The target was an N4 Gp49/Sf6 Gp66 family protein from Paraburkholderia acidiphila, possibly a single domain of it: MTITEKRMEGANLEPQPYVSLADVQREIRSVHYFTAYDGVRGSTPPGLRSYVPRQALKAVTFCVLELRNGFIVTGESVCARDDAFDDEKGRAHALERAMEKLTGYVIYAWKSAQS

The starting binder was a nanobody, numbered here sequentially along its chain: QVQLVESGGGLVQAGGSLRLSCAVSGRTSSVLAMGWFRQAPGKEREFVATIRWGDGSTLYADSVKGRFTISRDTAKNMVFLQMNSLKIEDTALYYCAVMWSLNGDELTDPDKVDYWGQGTQVTVSS

Structure prediction before any mutation:
Amino acid sequence: MTITEKRMEGANLEPQPYVSLADVQREIRSVHYFTAYDGVRGSTPPGLRSYVPRQALKAVTFCVLELRNGFIVTGESVCARDDAFDDEKGRAHALERAMEKLTGYVIYAWKSAQS
Amino acid sequence: QVQLVESGGGLVQAGGSLRLSCAVSGRTSSVLAMGWFRQAPGKEREFVATIRWGDGSTLYADSVKGRFTISRDTAKNMVFLQMNSLKIEDTALYYCAVMWSLNGDELTDPDKVDYWGQGTQVTVSS
Repeated sequence: MTITEKRMEGANLEPQPYVSLADVQREIRSVHYFTAYDGVRGSTPPGLRSYVPRQALKAVTFCVLELRNGFIVTGESVCARDDAFDDEKGRAHALERAMEKLTGYVIYAWKSAQS
Repeated sequence: QVQLVESGGGLVQAGGSLRLSCAVSGRTSSVLAMGWFRQAPGKEREFVATIRWGDGSTLYADSVKGRFTISRDTAKNMVFLQMNSLKIEDTALYYCAVMWSLNGDELTDPDKVDYWGQGTQVTVSS
């Protein structure tokens, strides 16, 4: 069903359960998105800037996954921004990057628990 | 990116049952939650039910609690809405929805839905 499930099948000498997308997602407590534009605007003291941050910074999207055990996983995307619809693609790509990292951690933890 | 295909709508008498299905395909690795929203003629789209993909936890609108059940099949990438004890006021266009969020207040807000299906009509007659 997932790429992770297929990649695990060929490597093992003994039966083991698959790490599914649902297993990976079960580790997530919350999901947060923001752009570099949001970050610069939010961190700029009110009296020190004469204009808003450059619109090009909206092309960088961050995704932060807070896991149920308190660990933090992030993902980022950078795209050539030429219209407003890329905001949704930016969130989707940033989430995908974060999920790739999380999947690796979950597989490692699962393998470690099997000693 | 993702494709959503609803089915199962139709005409049913009050007190009857229907089961809606939604198949999700494409880049499904980022689907965090799925749900159903509905829109009656002349009204805004409203929350019906949402299920988190990972742990299967659910949220329901008060108007459907006890009558509707949302469920998922992670192997088939499908979400379902079992609608029992249907009332005339349940008549609406029912939309499958995908969210990139797990936060409860975002899972009930139509403005936070990331992908919509085409909708399937449910008509409840007396």

The site comprised helical target residues around Gln25 and from Glu88 to Met99, a strand from Arg29 to Tyr33, and loop residues Ile28 and Arg68. All structures and outcomes here were computed, and none was measured. Each trial modified the working design, the best so far, and was compared with it.

The first trial made Ser30Leu in CDR1, where serine rested against target Leu95. The mutation appeared to boost predicted binding, and it was kept. Leucine reached target Ala92, Leu95 and Glu96, probably covering more of the helix's nonpolar surface than a small, polar serine could.

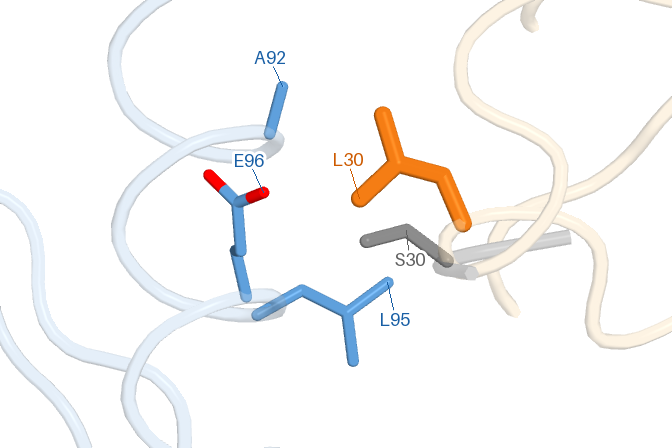
Ser30Leu beside target Ala92, Leu95 and Glu96, with the old side chain gray, the new one orange and target residues blue. Only one of the repeated predictions is pictured each time, with dashes for its possible hydrogen bonds; the discussion ignores those that don't recur across predictions.

Trial 2 combined Leu102Val+Lys112Arg in CDR3. Leu102 touched target Ile28 and Val31, while Lys112 had no lasting contact. Binding was predicted to be better, and both mutations were carried forward. Val102 lay against target Ser30, Arg112 remained unengaged, and binder Leu32 lost target Val31. These contacts did not explain the gain.

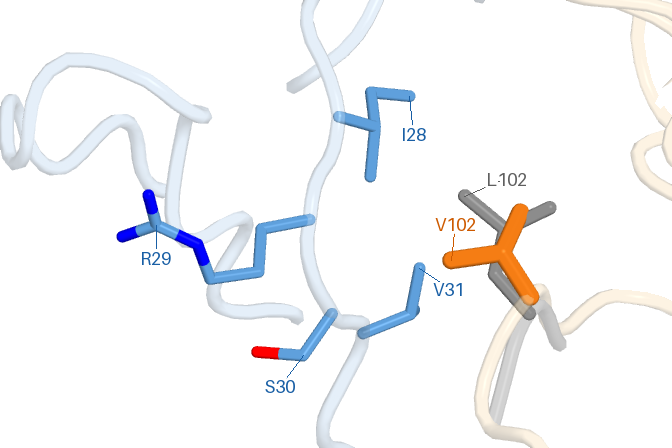
Leu102Val near target Ile28, Arg29, Ser30 and Val31.

Trial 3 made Leu30Glu+Asp114Leu. Leu30 covered the target helix, and Asp114 in CDR3 formed a salt bridge with target Arg91. The variant probably bound far worse, according to the prediction, and was dropped. It could not be placed reliably on the target. Glutamate beside target Leu95 and Glu96 could have buried a charge and introduced repulsion, though the salt bridge was removed too.

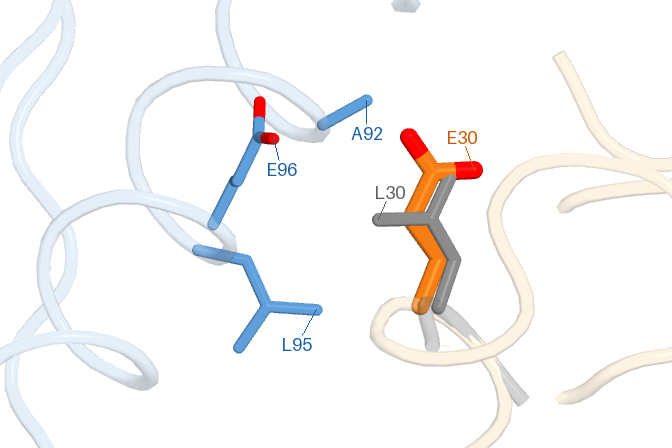
Leu30Glu near target Ala92, Leu95 and Glu96.

Trial 4 tested Trp53Gln+Asn103Leu. Trp53 in CDR2 leaned on target Gln25, while Asn103 in CDR3 touched target Ser30 and hydrogen-bonded to the backbone of target Val31. The modelled interaction was far weaker, so neither mutation was kept. Both new residues only grazed the target. Binder Arg52 gained a hydrogen bond to the target Ile28 backbone but approached the similarly charged target Arg68. Leucine's side chain cannot hydrogen-bond, which probably contributed.

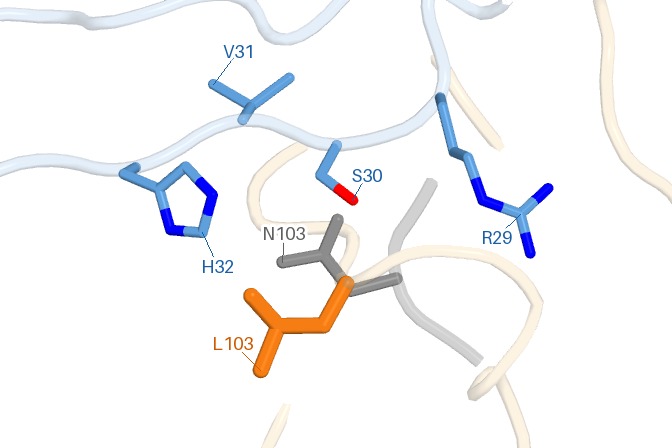
Asn103Leu alongside target Arg29, Ser30, Val31 and His32.

Trial 5 paired Ser29Asn in CDR1 with Ser101Asp in CDR3. Ser29 brushed target Leu21, Gln25 and Glu96, and Ser101 brushed target Val31. The complex was expected to form much less readily, and the pair was discarded. Asn29 added a faint contact with target Met99, and Asp101 made no consistent contact. So small a shift left the loss unexplained.

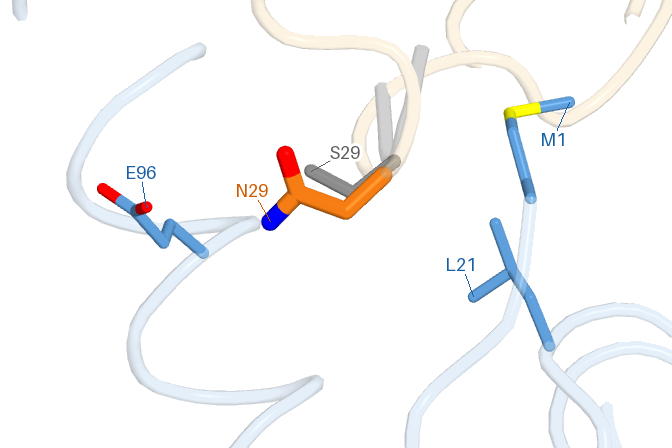
Ser29Asn near target Met1, Leu21 and Glu96.

Trial 6 made Arg27Ser in CDR1, where arginine formed a salt bridge with target Glu96. In the prediction, this appeared to compromise binding severely, so arginine stayed. No dependable binding arrangement emerged. Serine has neither arginine's reach nor its charge, and this lone mutation suggested that the salt bridge anchored the loop.

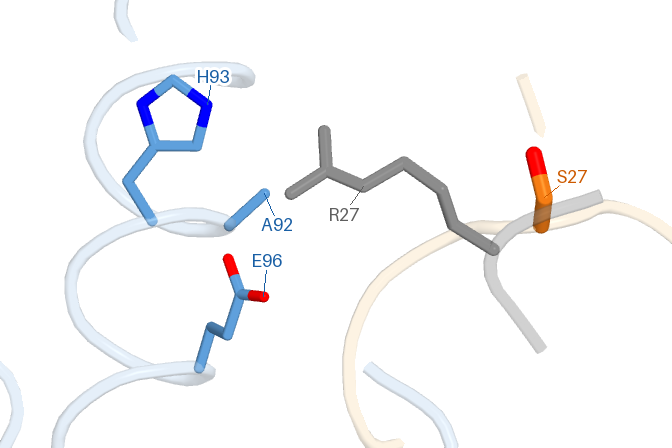
Arg27Ser near target Ala92, His93 and Glu96.

Trial 7 made Asp55Trp in CDR2. Aspartate touched target Arg26 and Arg68, forming a salt bridge with the latter. Predicted binding was poorer, and the mutation was set aside. Tryptophan still lay against Arg68, and binder Arg52 gained a hydrogen bond to the target Ile28 backbone. Neither apparently made up for losing a negative charge beside two arginines.

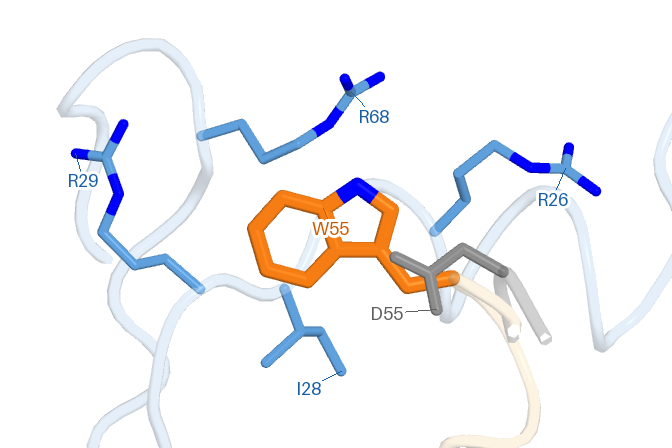
Asp55Trp near target Arg26, Ile28, Arg29 and Arg68.

Trial 8 introduced Gly104Pro+Glu106Asp+Asp111Ser+Asp114Asn in CDR3. Of the old residues, only Asp114 engaged the target, through its salt bridge with Arg91. The variant was predicted to bind better, and all four mutations joined the working design. Asn114 gave up the bridge and grazed target Glu88, while the others still had no stable contacts. Less negative charge near Glu88, or a loop stiffened by proline, might have helped, but no mutation could be credited individually.

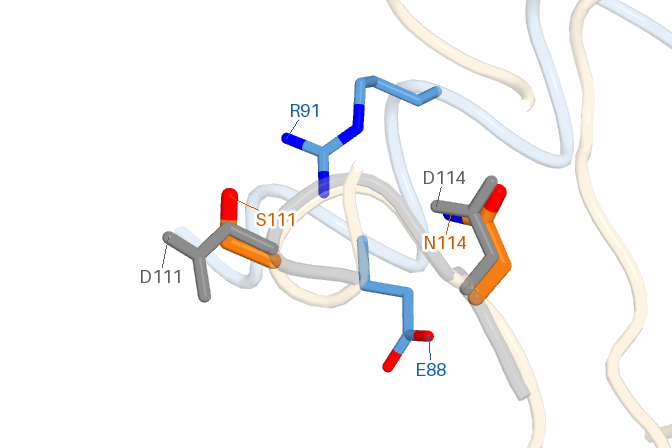
Asp114Asn and Asp111Ser with target Glu88 and Arg91.

Trial 9 made Trp53Leu+Trp100Phe. Trp53 rested on target Gln25. Trp100 in CDR3 touched target Glu88, Arg91, Ala92 and Leu95 and made a backbone hydrogen bond to target Tyr33. The modelled interaction was stronger, and both mutations were retained. Leu53 only skimmed target Ala22 and Gln25, while Phe100 kept Ala92, Leu95 and the hydrogen bond. Binder Leu32 gained target Ile28 and Met99, and Asn114 hydrogen-bonded to target Glu88. The smaller side chains perhaps let their neighbors settle closer.

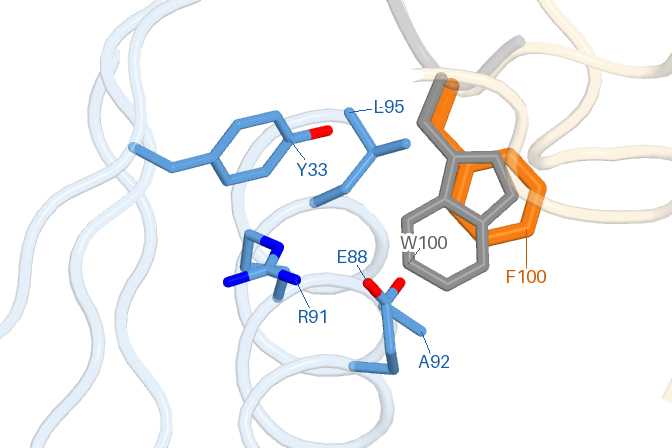
Trp100Phe among target Tyr33, Glu88, Arg91, Ala92 and Leu95.

Trial 10 combined Gly54Ser+Met99His+Ser101Gln+Asn103Pro. Gly54 in CDR2 made backbone hydrogen bonds to target Gln25 and Arg26. In CDR3, Met99 had no persistent contact, Ser101 brushed target Val31, and Asn103 bonded to that valine's backbone. The complex was expected to form far less readily, and the set was dropped. Ser54 kept only the Arg26 bond, Pro103 lost the Val31 bond, and His99 stayed unengaged. Binder Leu32 also lost target Met99. Gln101 settled against target Val31 and Tyr33, and binder Ser29 and Arg52 gained bonds to target Gln25, but the disrupted contacts seemingly mattered more.

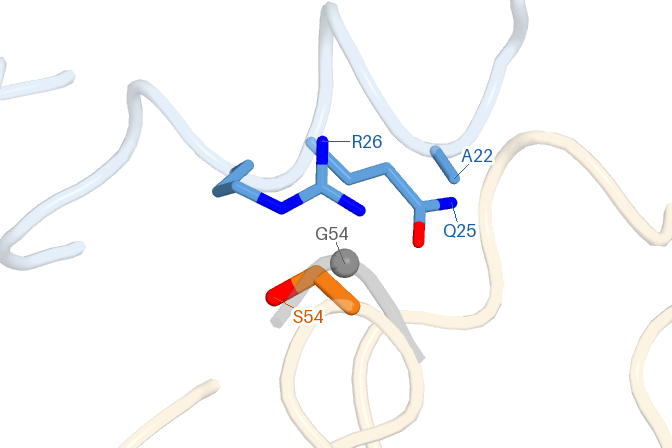
Gly54Ser beside target Ala22, Gln25 and Arg26.

Trial 11 tested Leu32Ile+Asn114Gly. Leu32 in CDR1 nestled against target Gln25, Ile28 and Met99, and Asn114 hydrogen-bonded to target Glu88. The pair appeared to reduce predicted binding and was not kept. Ile32 shifted to target Leu95 and Met99, Gly114 lost the hydrogen bond, and binder Val102 lost target Ser30, although binder Arg52 and Phe100 gained contacts. Isoleucine branches closer to the backbone and may have fitted less well, but glycine could also have been responsible.

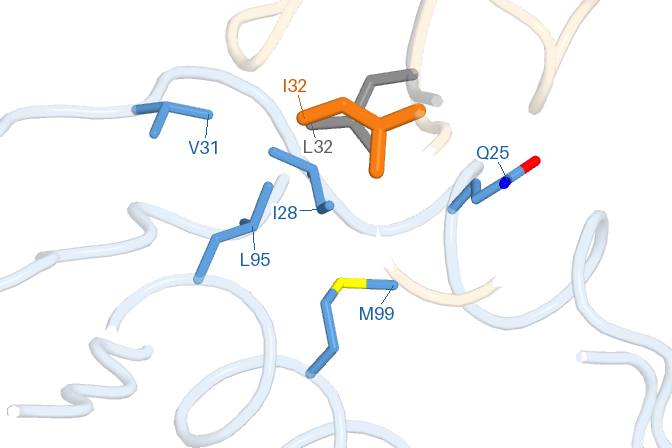
Leu32Ile among target Gln25, Ile28, Val31, Leu95 and Met99.

Trial 12 made Phe100Leu+Asn114Phe. Phe100 touched target Ala92 and Leu95 and bonded through its backbone to target Tyr33, while Asn114 bonded to target Glu88. Predicted binding was comparable, so the working design stood. Leu100 preserved those contacts, suggesting that an aromatic ring was dispensable there. Phe114 lay against target Glu88 and Ala92, perhaps offsetting the lost hydrogen bond and binder Leu32's lost contact with target Met99.

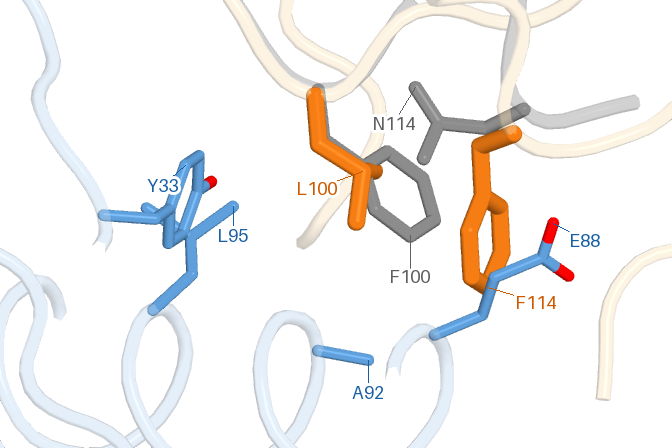
Phe100Leu and Asn114Phe with target Tyr33, Glu88, Ala92 and Leu95.

Trial 13 made Asn103Leu alone. Asparagine touched target Ser30 and hydrogen-bonded to the target Val31 backbone. The prediction was that the variant probably bound worse, and asparagine stayed. Leucine kept the Ser30 contact but lost the bond. The strand's backbone apparently needed a polar partner, consistent with trials 4 and 10.

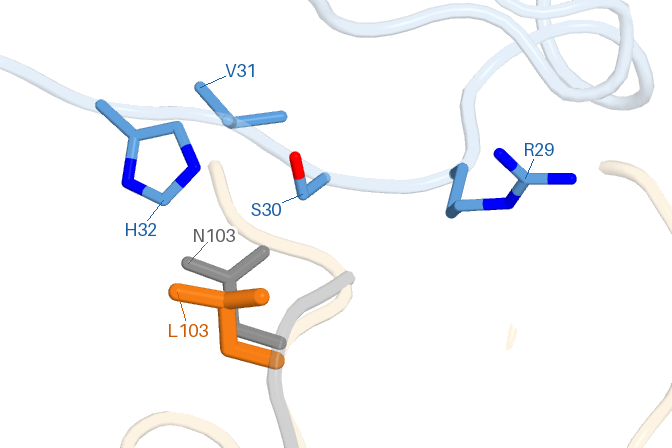
Asn103Leu beside target Arg29, Ser30, Val31 and His32.

Trial 14 paired Leu30Gly+Val102Ile. Leu30 covered target Ala92, Leu95 and Glu96, and Val102 by then touched target Ile28 and Ser30. The computed interaction was weaker, and both mutations were discarded. Gly30 only skimmed Leu95, while Ile102 kept valine's contacts and added target Arg29. Uncovering the helix was the likelier cause, in keeping with trial 1.

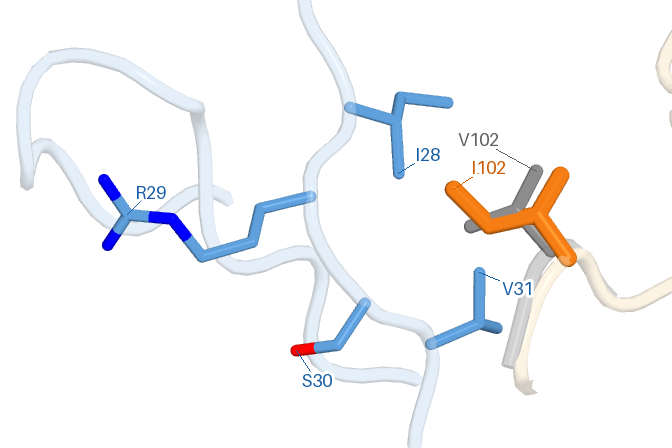
Val102Ile near target Ile28, Arg29, Ser30 and Val31.

Trial 15 made Leu30Phe+Leu32Ala. Leu30 lay on the helix around target Leu95, and Leu32 against target Gln25, Ile28 and Met99. The complex was expected to form far less readily, so both leucines stayed. The variant's position on the target was uncertain. Phenylalanine might have crowded the helix, or alanine might have left a cavity.

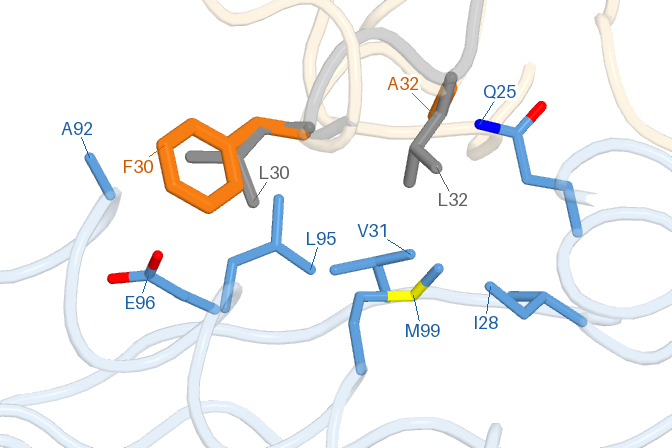
Leu30Phe and Leu32Ala laid onto the earlier design's pose, with target Gln25, Ile28, Val31, Ala92, Leu95, Glu96 and Met99.

The best design overall came from trial 9 and carried Ser30Leu+Trp53Leu+Trp100Phe+Leu102Val+Gly104Pro+Glu106Asp+Asp111Ser+Lys112Arg+Asp114Asn. It was predicted, with a confidently modelled interface, to bind far better than the starting nanobody: QVQLVESGGGLVQAGGSLRLSCAVSGRTSLVLAMGWFRQAPGKEREFVATIRLGDGSTLYADSVKGRFTISRDTAKNMVFLQMNSLKIEDTALYYCAVMFSVNPDDLTDPSRVNYWGQGTQVTVSS

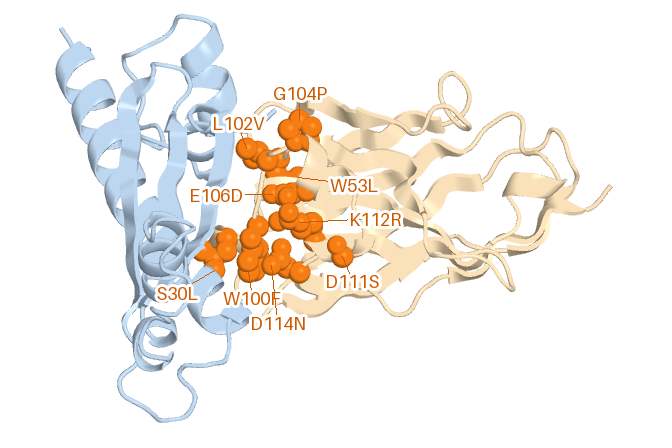
The whole final complex, with the target pale blue, the binder pale orange and side chains that differ from the start as orange spheres.

The predictions favored a nonpolar center held by specific polar contacts. In the binder, that meant leucine at 30 and phenylalanine, or possibly leucine, at 100 over target Ala92 and Leu95, leucine at 32 against target Ile28 and Met99, and valine at 102 beside the strand. Around these, they favored a positive Arg27 facing target Glu96, a negative Asp55 facing target Arg68, and Asn103 bonding to the target Val31 backbone. Binder Val31, Gly54 and Phe100 supplied backbone hydrogen bonds to target Gln25, Arg26 and Tyr33. Position 114 seemed more permissive and did not need its original salt bridge.

The clearest things to avoid, each tested alone, were removing the charged side chain at 27 or 55 and putting leucine at 103. Evidence from combined mutations also argued, less firmly, against glutamate, glycine or phenylalanine at 30, isoleucine or alanine at 32, and replacing Gly54 or Ser101.